# Design review: a minibinder against a YabP family protein

The starting design was a 67-residue, three-helix minibinder that rested its first two helices against strands and adjoining loops of its target, a YabP family protein from Bacillota. All structures and binding effects described here were computed, not measured.

Target sequence: MKRSQKEGLKSKFIEALDLPKDVVLDLPRVTVTGKIGVLIENHRGIIEYGPEKVSINTSIGLLVIRGEGLFIKYVLADEIFVEGKVRAVEFEE

Starting design: SESLDARRLREVVENSEAALESIPDPRVLKTFYERRYEYLKREGYSERILKVVQGYIAIAEELIAAQ

A model of the two together, with the target as the first chain:
């Protein structure tokens, strides 16, 4: 099955089968665990990194994490975990 | 079975390579590796692993110099 046909079929199955759309459509998934940090899935790279601000590119815009003591615990192919005191998580644009 | 140090080394290399692909600004990349070095040192990682991260810091410095 060609990649473009496969993606068209996946879109139909998402609607019919209630699949997790963020995984199939390459949408960022942001999970905030209070006092622990922020898990970002389906990112498109890290643009800024400081103790009070981390900026991450995504398919729907720049994700900005603001806080204190921010530290990128790890980076994997599709996953970033940011530890620290998170004050805000926002999409710019 | 794999030793703790060998597993840690593999994870550090995997993370360092992913950062190289995910952080386009070499100044930001250098900051990431430097903060990682200090974190791993504080957590008691071996000198062997710390030297690997120092190699990634040197790569980021070369990328900055090439700008």
């Amino acid at each position: 099955m060609k990649r473009s046909q496969k993606e068209g079929l996946k879109s139909k199955f998402i609607e019919a089968l209630d699949l997790p759309k963020d995984v199939v459509l390459d949408l960022p998934r942001v999970t905030v665990t209070g006092k622990i940090g922020v898990l970002i899935e389906n990112h498109r790279g890290i643009i800024e990194y400081g103790p009070e601000k981390v900026s991450i590119n995504t398919s729907i815009g720049l994700l900005v994490i603001r806080g204190e003591g921010l530290f990128i615990k790890y980076v994997l192919a599709d996953e970033i975990f940011v530890e620290g005191k998170v004050r805000a998580v926002e999409f710019e644009e | 079975s794999e030793s703790l140090d060998a597993r840690r080394l593999r994870e550090v290399v995997e993370n360092s390579e992913a950062a190289l692909e995910s952080i386009p600004d070499p100044r930001v990349l250098k900051t990431f590796y430097e903060r990682r070095y200090e974190y791993l040192k504080r957590e008691g990682y071996s000198e062997r692993i710390l030297k690997v991260v120092q190699g990634y810091i040197a790569i980021a410095e070369e990328l900055i110099a090439a700008q």

On binder helix 1, E14, N15 and A18 lay along target Y74, V75 and L76, while binder S22 and the following loop residue, I23, met target I46. On helix 2, F32, R35, R36 and Y39 covered target Y49, F71, I72, K73 and V75. Every mutation was in the binder, and each mutant was built from and compared with the incumbent, the best design up to that point.

## 1. V28M/F32E/R35Y

All three mutations fell in helix 2. V28 grazed target I47, E48 and Y49, F32 nestled against target Y49, I72 and V75, and R35 lay on target Y49 and F71. Predicted affinity decreased sharply, and the starting design stayed. The mutant could not be placed reliably. Putting a carboxylate against a hydrophobic patch was a plausible cause, though F32E was not tested alone.

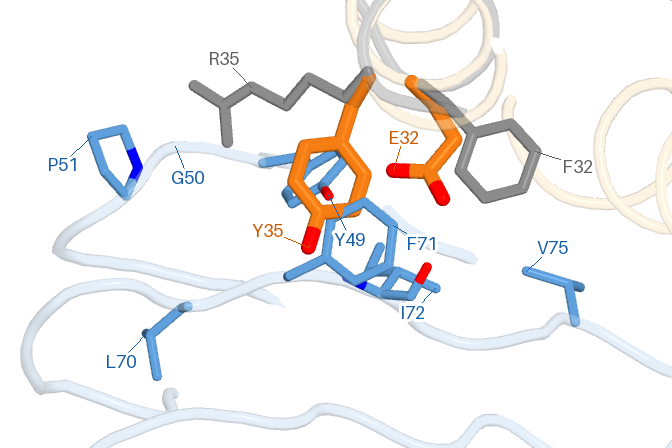
R35Y and F32E overlaid on the earlier pose near target Y49, F71, I72 and V75, with old side chains gray, new ones orange and target residues blue. Dashes in these pictures mark polar contacts in a single prediction; the description keeps to bonds found in a majority of the models.

## 2. F32Y

This mutation added a hydroxyl to the ring that sat among target Y49, I72 and V75. Predicted binding was essentially unchanged, so the incumbent stood. Y32 kept those contacts and hydrogen-bonded to the backbone of target V75, while binder T31 reached target Y49. The new bond may only have repaid the cost of stripping water from the hydroxyl.

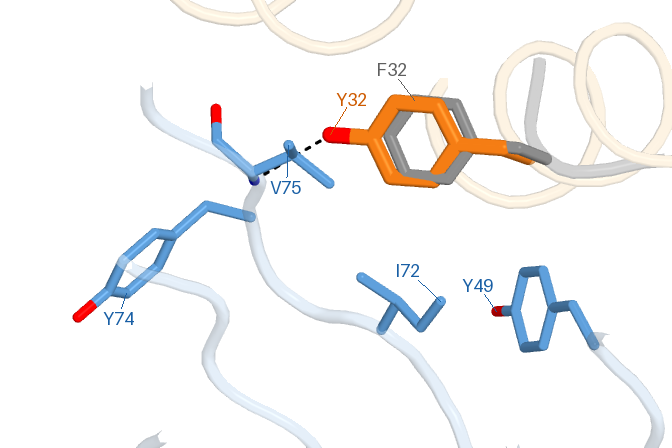
F32Y with target Y49, I72, Y74 and V75.

## 3. N15K/R35G

N15 in helix 1 touched target Y74 and hydrogen-bonded to the V75 backbone, and R35 spanned target Y49 and F71. The pair was predicted to weaken binding greatly and was dropped. No dependable binding mode emerged. Glycine offers no side chain to those rings and destabilizes helices, which made R35G a reasonable suspect.

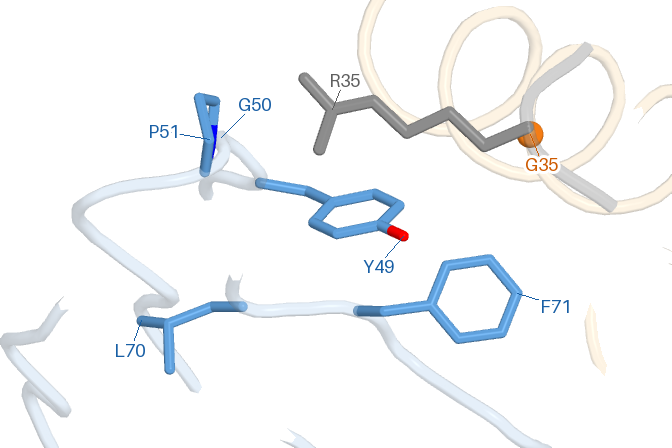
R35G with target Y49, L70 and F71.

## 4. R36Q

R36 in helix 2 hydrogen-bonded to the target backbone at I72 and K73. With glutamine there, predicted binding was improved, and this mutant became the incumbent. Q36 kept only the bond to K73, so the contacts alone did not explain the gain. A shorter, neutral amide may have been cheaper to immobilize and desolvate beside the strand.

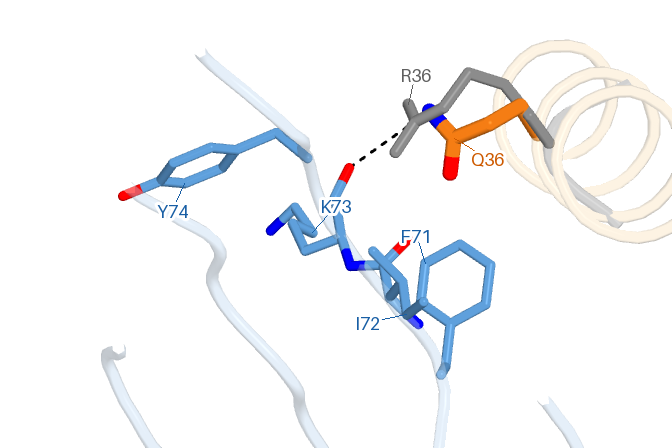
R36Q with target F71, I72, K73 and Y74.

## 5. A19V/V28L

Both mutations enlarged lightly engaged residues: A19 in helix 1 brushed target V75, and V28 skimmed target I46 through Y49. Predicted affinity decreased steeply, and neither was kept. The binder had no well-defined placement. A branched side chain at position 19 may have crowded a tight space, although leucine could have contributed.

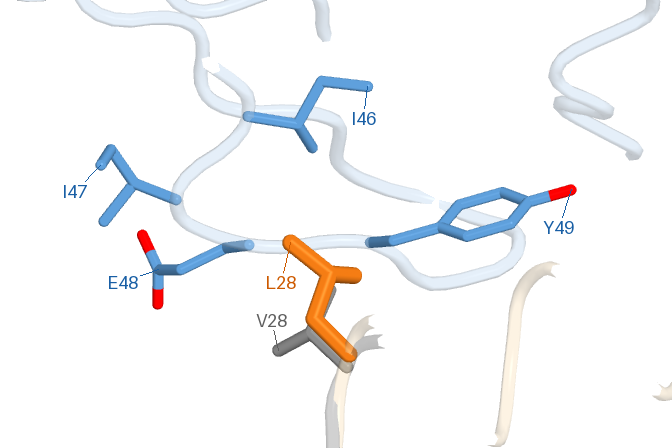
V28L overlaid on the earlier pose beside target I46, I47, E48 and Y49.

## 6. A19I/S22Y

A19 sat just within reach of target V75, and S22, at the end of helix 1, shared a backbone hydrogen bond with target I46. Predicted binding was greatly reduced, leaving the incumbent in place. The modelled complex was too uncertain to assign contacts. This again suggested little room at position 19, without excluding a penalty from tyrosine.

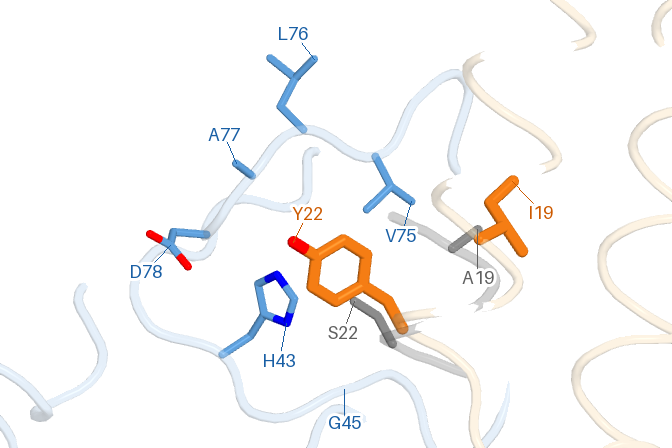
S22Y and A19I with target H43, G45, V75, L76 and A77.

## 7. N15K/S22F/F32Y

N15 engaged target Y74 and the V75 backbone, S22 held target I46 through its main chain, and F32 faced target Y49, I72 and V75. Predicted affinity increased, and all three mutations were carried forward.

K15 gave up the hydrogen bond but lay against target Y74 and L76, while Y32 bonded to the target V75 backbone. F22 preserved the link to I46 and spread its ring over target H43, G45 and A77. That added surface may have helped, as may tyrosine taking over the bonding to V75, but the shares could not be separated.

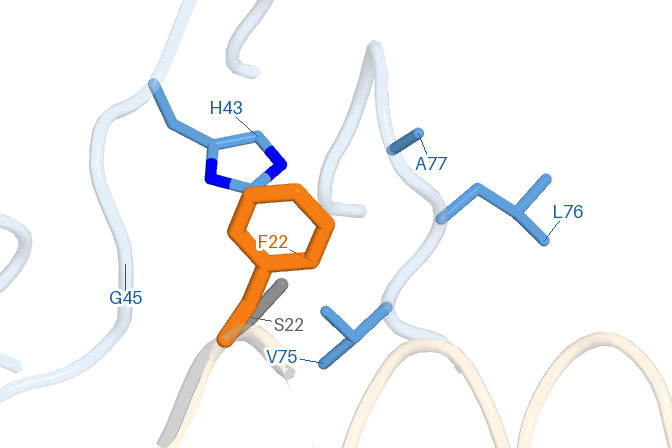
S22F with target H43, G45 and A77.

## 8. A18S/D25N/V28I

A18 in helix 1 rested on target L76 and V28 on target E48, while D25, in the binder's loop, had no lasting partner. Predicted binding held about level, and the incumbent remained. S18 and I28 kept their neighbors, serine added a hydrogen bond to the target V75 backbone, and N25 stayed unengaged. Binder Y32 lost its own bond to V75, E14 left target L76, and F22 traded target G45 for V75 and L76. Gains and losses apparently cancelled.

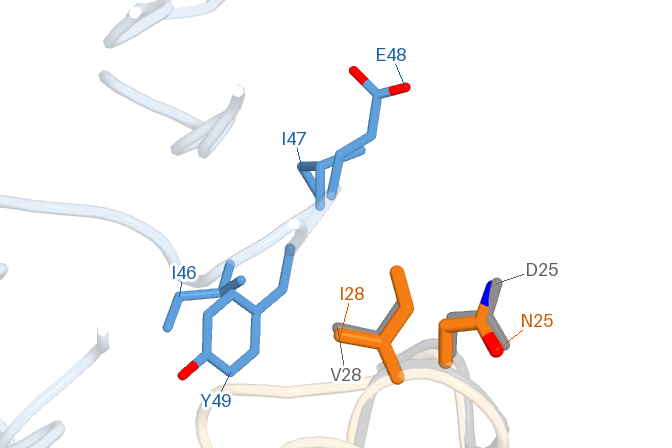
V28I and D25N with target I46, I47, E48 and Y49.

## 9. F22R/V28F

F22 covered target H43, G45 and A77, and V28 leaned on target E48. This mutant was expected to reduce affinity severely and was discarded. It found no convincing position on the target. Arginine may have been a poor substitute for a flat nonpolar ring, or phenylalanine too bulky at position 28.

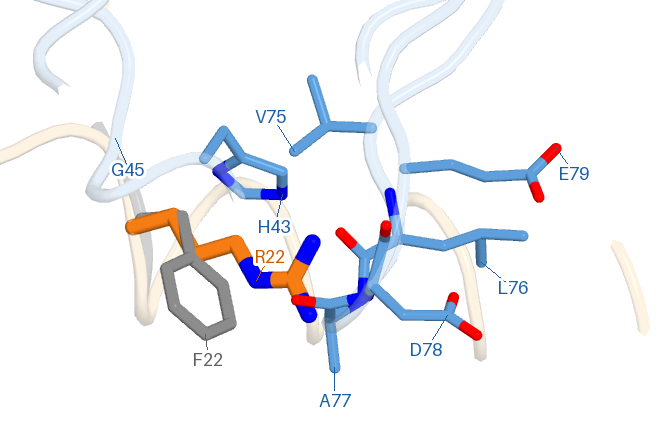
F22R overlaid on the earlier pose near target H43, G45, A77, D78 and E79.

## 10. K15V/P24I

K15 lay along target Y74 and L76, and P24 in the binder's loop only grazed target I46 and I47. Predicted binding was reduced, so neither mutation was retained. V15 touched the same residues as lysine, and I24 made no consistent contact. The cost may have arisen within the binder, since valine favors helices less than lysine does and proline restrains loops.

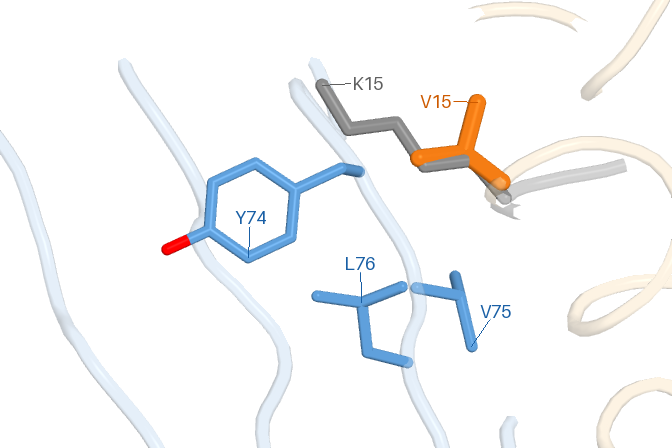
K15V with target Y74, V75 and L76.

## 11. R42K

R42 in helix 2 had no persistent contact with the target. Exchanging it for lysine left predicted affinity about the same, and arginine stayed. K42 was equally uninvolved, as seemed reasonable for a charge-preserving swap outside the interface.

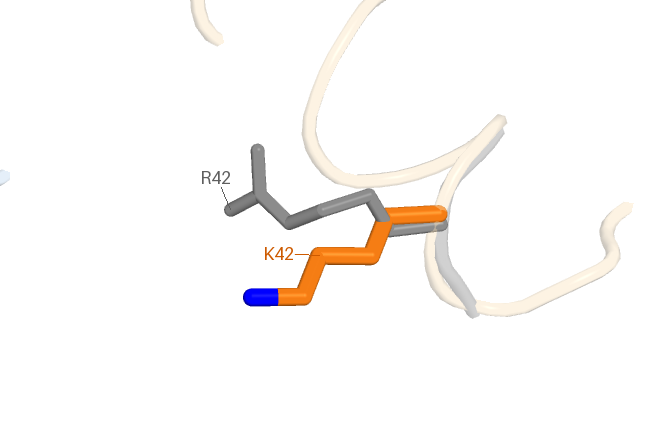
R42K, with no target residue near enough to draw.

## 12. F22L/Y32Q

Two aromatic residues were replaced: F22, over target H43, G45 and A77, and Y32, against target Y49, I72 and V75. A large decrease in predicted affinity followed, and both rings were retained. No trustworthy complex was obtained. Leucine and glutamine probably could not reproduce the broad packing of the rings, though which loss mattered more was unresolved.

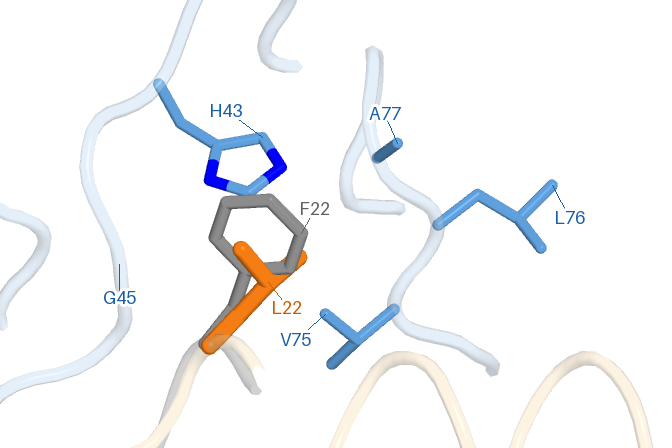
F22L overlaid on the earlier pose near target H43, G45 and A77.

## 13. S16A/I59K

Neither S16 in helix 1 nor I59 in helix 3 touched the target consistently. Together the mutations were predicted to strengthen binding, and the mutant became the incumbent. The new residues also stayed off the target, and binder R35 lost a hydrogen bond it had been making to the target L70 backbone, so contacts did not account for the result. Alanine may have steadied helix 1, or lysine may have suited the binder's surface better.

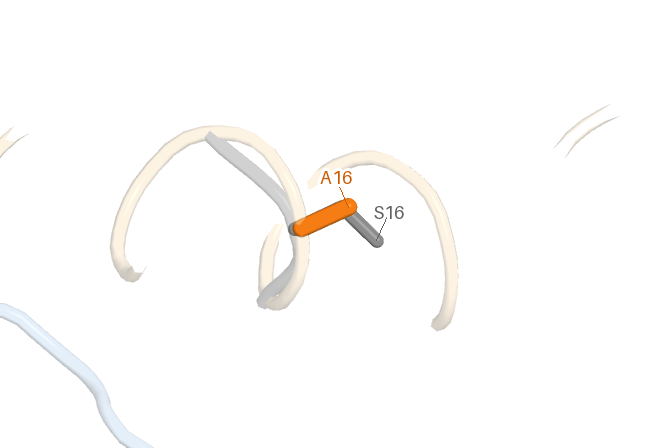
S16A, with no target residue close enough to show.

## 14. V28L/Y32F

V28 lightly touched target I46 through Y49, while Y32 sat among target Y49, I72 and V75 and bonded to the V75 backbone. Predicted affinity decreased, and the mutant was set aside. L28 pressed on target I47 and E48, binder F22 gained target V75, and F32 kept its packing without the hydrogen bond. The hydroxyl may have mattered more once binder N15 was gone, or leucine may have fitted poorly. Since a defined complex survived V28L here, A19V looked the likelier source of trouble in mutant 5.

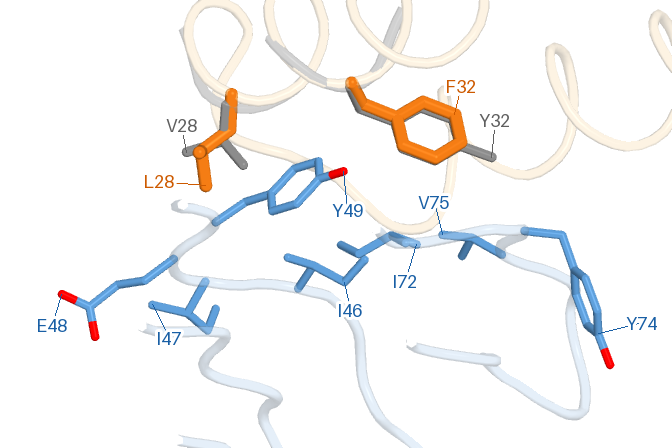
Y32F and V28L with target I47, E48, Y49, I72 and V75.

## 15. K15G/F22N/Q54E

K15 rested on target Y74 and F22 on target H43, G45 and A77, whereas Q54 in helix 3 had no regular contact. The combination was expected to reduce affinity and was not adopted. G15 merely brushed target V75, N22 kept only target H43 and the backbone bond to I46, and E54 remained unengaged. Binder Y32 also lost its hydrogen bond. Thinner packing and a more flexible helix 1 were both plausible causes.

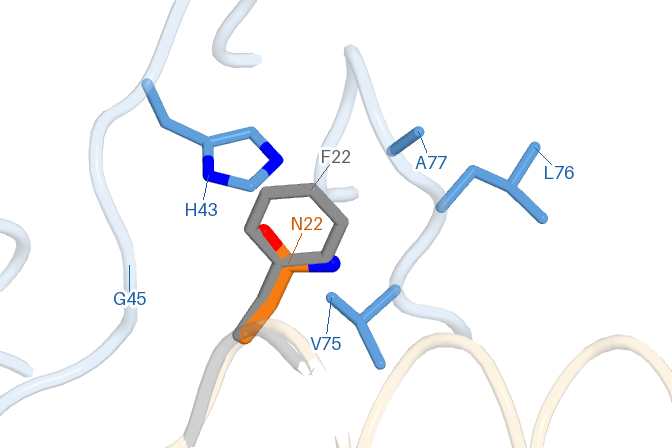
F22N with target H43, G45 and A77.

## 16. E14I

E14 in helix 1 lay against target L76. With isoleucine in its place, predicted binding was effectively unchanged, and the incumbent held. I14 scarcely reached L76, suggesting that a shorter, more hydrophobic side chain had little to gain at this edge.

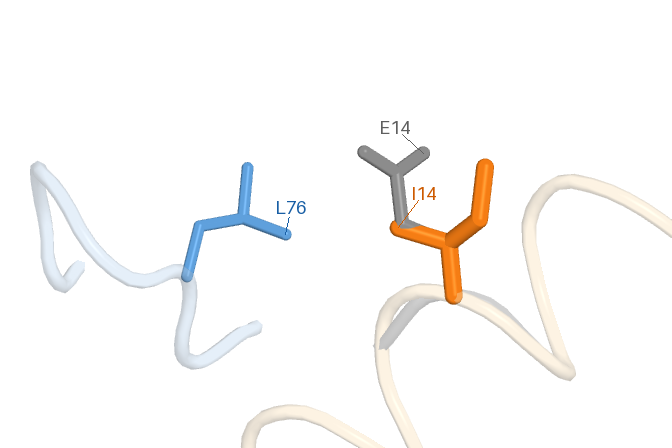
E14I with target L76.

## 17. K15W/A18Y/Y32W

Larger aromatics replaced K15, beside target Y74, A18, beside target L76, and Y32, among target Y49, I72 and V75. They were predicted to weaken binding, and none was kept. W15 stayed on Y74, Y18 covered target V75 through A77, and W32 kept its packing but bonded to the backbone of target I72 instead of V75. Binder Q36 gained target F71, while Y39 stopped packing against target K73. The extra bulk may have shifted the helices out of their best fit.

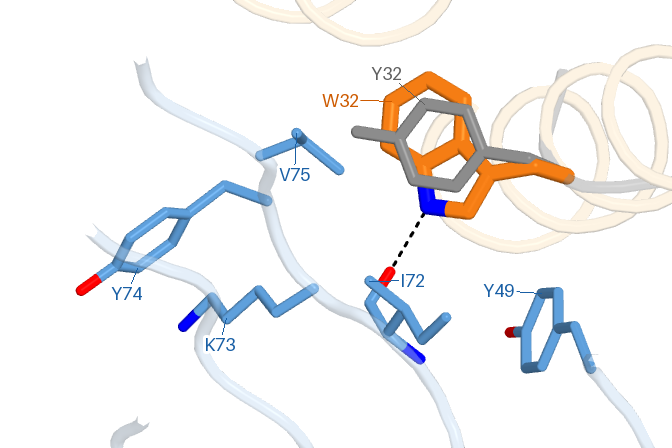
Y32W with target Y49, I72, K73 and V75.

## 18. F22K/R35V/Q36Y

F22 capped target H43, G45 and A77, R35 lay across target Y49 and F71, and Q36 bonded to the target K73 backbone. Predicted binding was drastically reduced, and the incumbent stayed. No credible arrangement remained to inspect. Losing a ring, a long side chain and a compact amide may have undermined both helices' contacts at once.

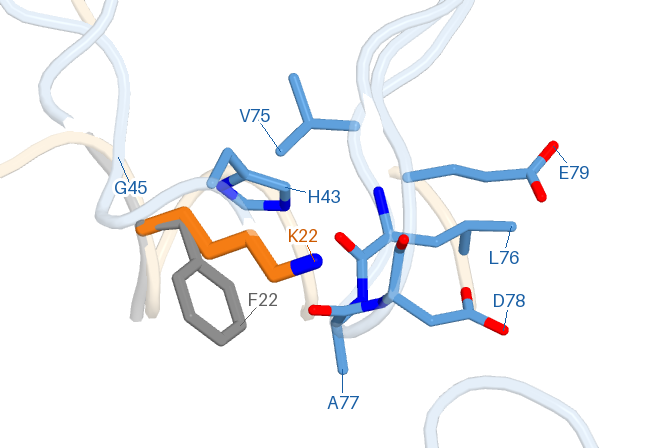
F22K overlaid on the earlier pose near target H43, G45, A77, D78 and E79.

## 19. A18S

A18, next to target L76, was now mutated alone. Predicted affinity hardly moved, so alanine was retained. S18 kept L76 and hydrogen-bonded to the target V75 backbone, while binder Y32 lost its bond there. Binder F22 gained contact with V75, and R35 bonded to the target L70 backbone. As in mutant 8, serine and tyrosine appeared to compete for the same partner.

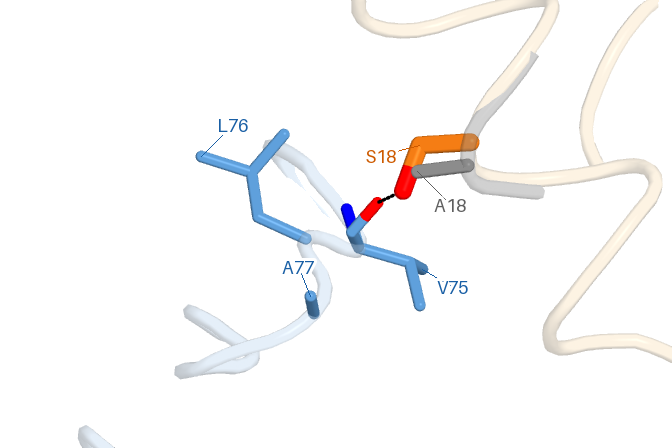
A18S with target V75, L76 and A77.

## The final design and what the target wants

The best design was mutant 13: SESLDARRLREVVEKAEAALEFIPDPRVLKTYYERQYEYLKREGYSERILKVVQGYIAKAEELIAAQ

It carried N15K/S16A/S22F/F32Y/R36Q/I59K. Its predicted binding was greatly improved over the start, and its interface was modelled with confidence.

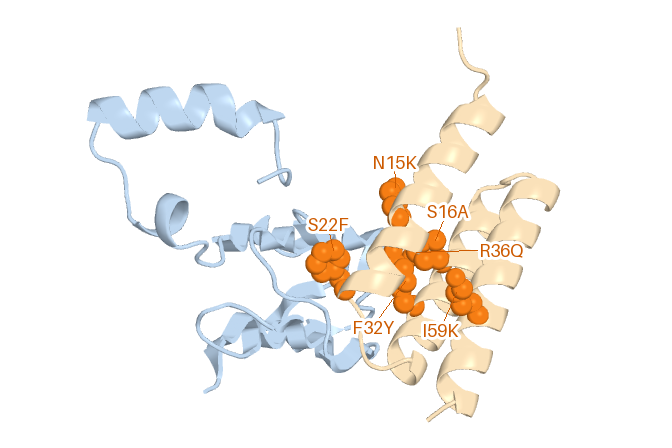
The whole final complex, with the target pale blue, the binder pale orange and side chains that differ from the start as orange spheres.

The predictions favored two aromatic anchors on the binder. Phenylalanine at position 22 covered target H43, G45 and A77, while its backbone and the neighboring I23 held target I46. Tyrosine at position 32 fitted against target Y49, I72 and V75 and bonded to the V75 backbone, although phenylalanine did about as well in the starting design.

Around these anchors, the preferred helix 2 had T31 on target Y49, the long R35 across target Y49 and F71, and Y39 on target F71 and K73. Neutral glutamine at position 36, bonded to the target K73 backbone, was the only predicted gain traced to a single mutation. On helix 1, the predictions favored lysine at 15 along target Y74 and a small residue at 18 beside target L76, while position 14 accepted glutamate or isoleucine. Away from the interface, A16 and K59 were favored as a pair.

The predictions disfavored mutants that enlarged binder A19, replaced R35, removed the ring at 22 or 32, or put methionine, leucine or phenylalanine at 28. Each of these warnings came from combined mutations, so individual blame remained uncertain. Neither extra bulk nor a rival hydrogen-bond donor for target V75 brought a predicted benefit.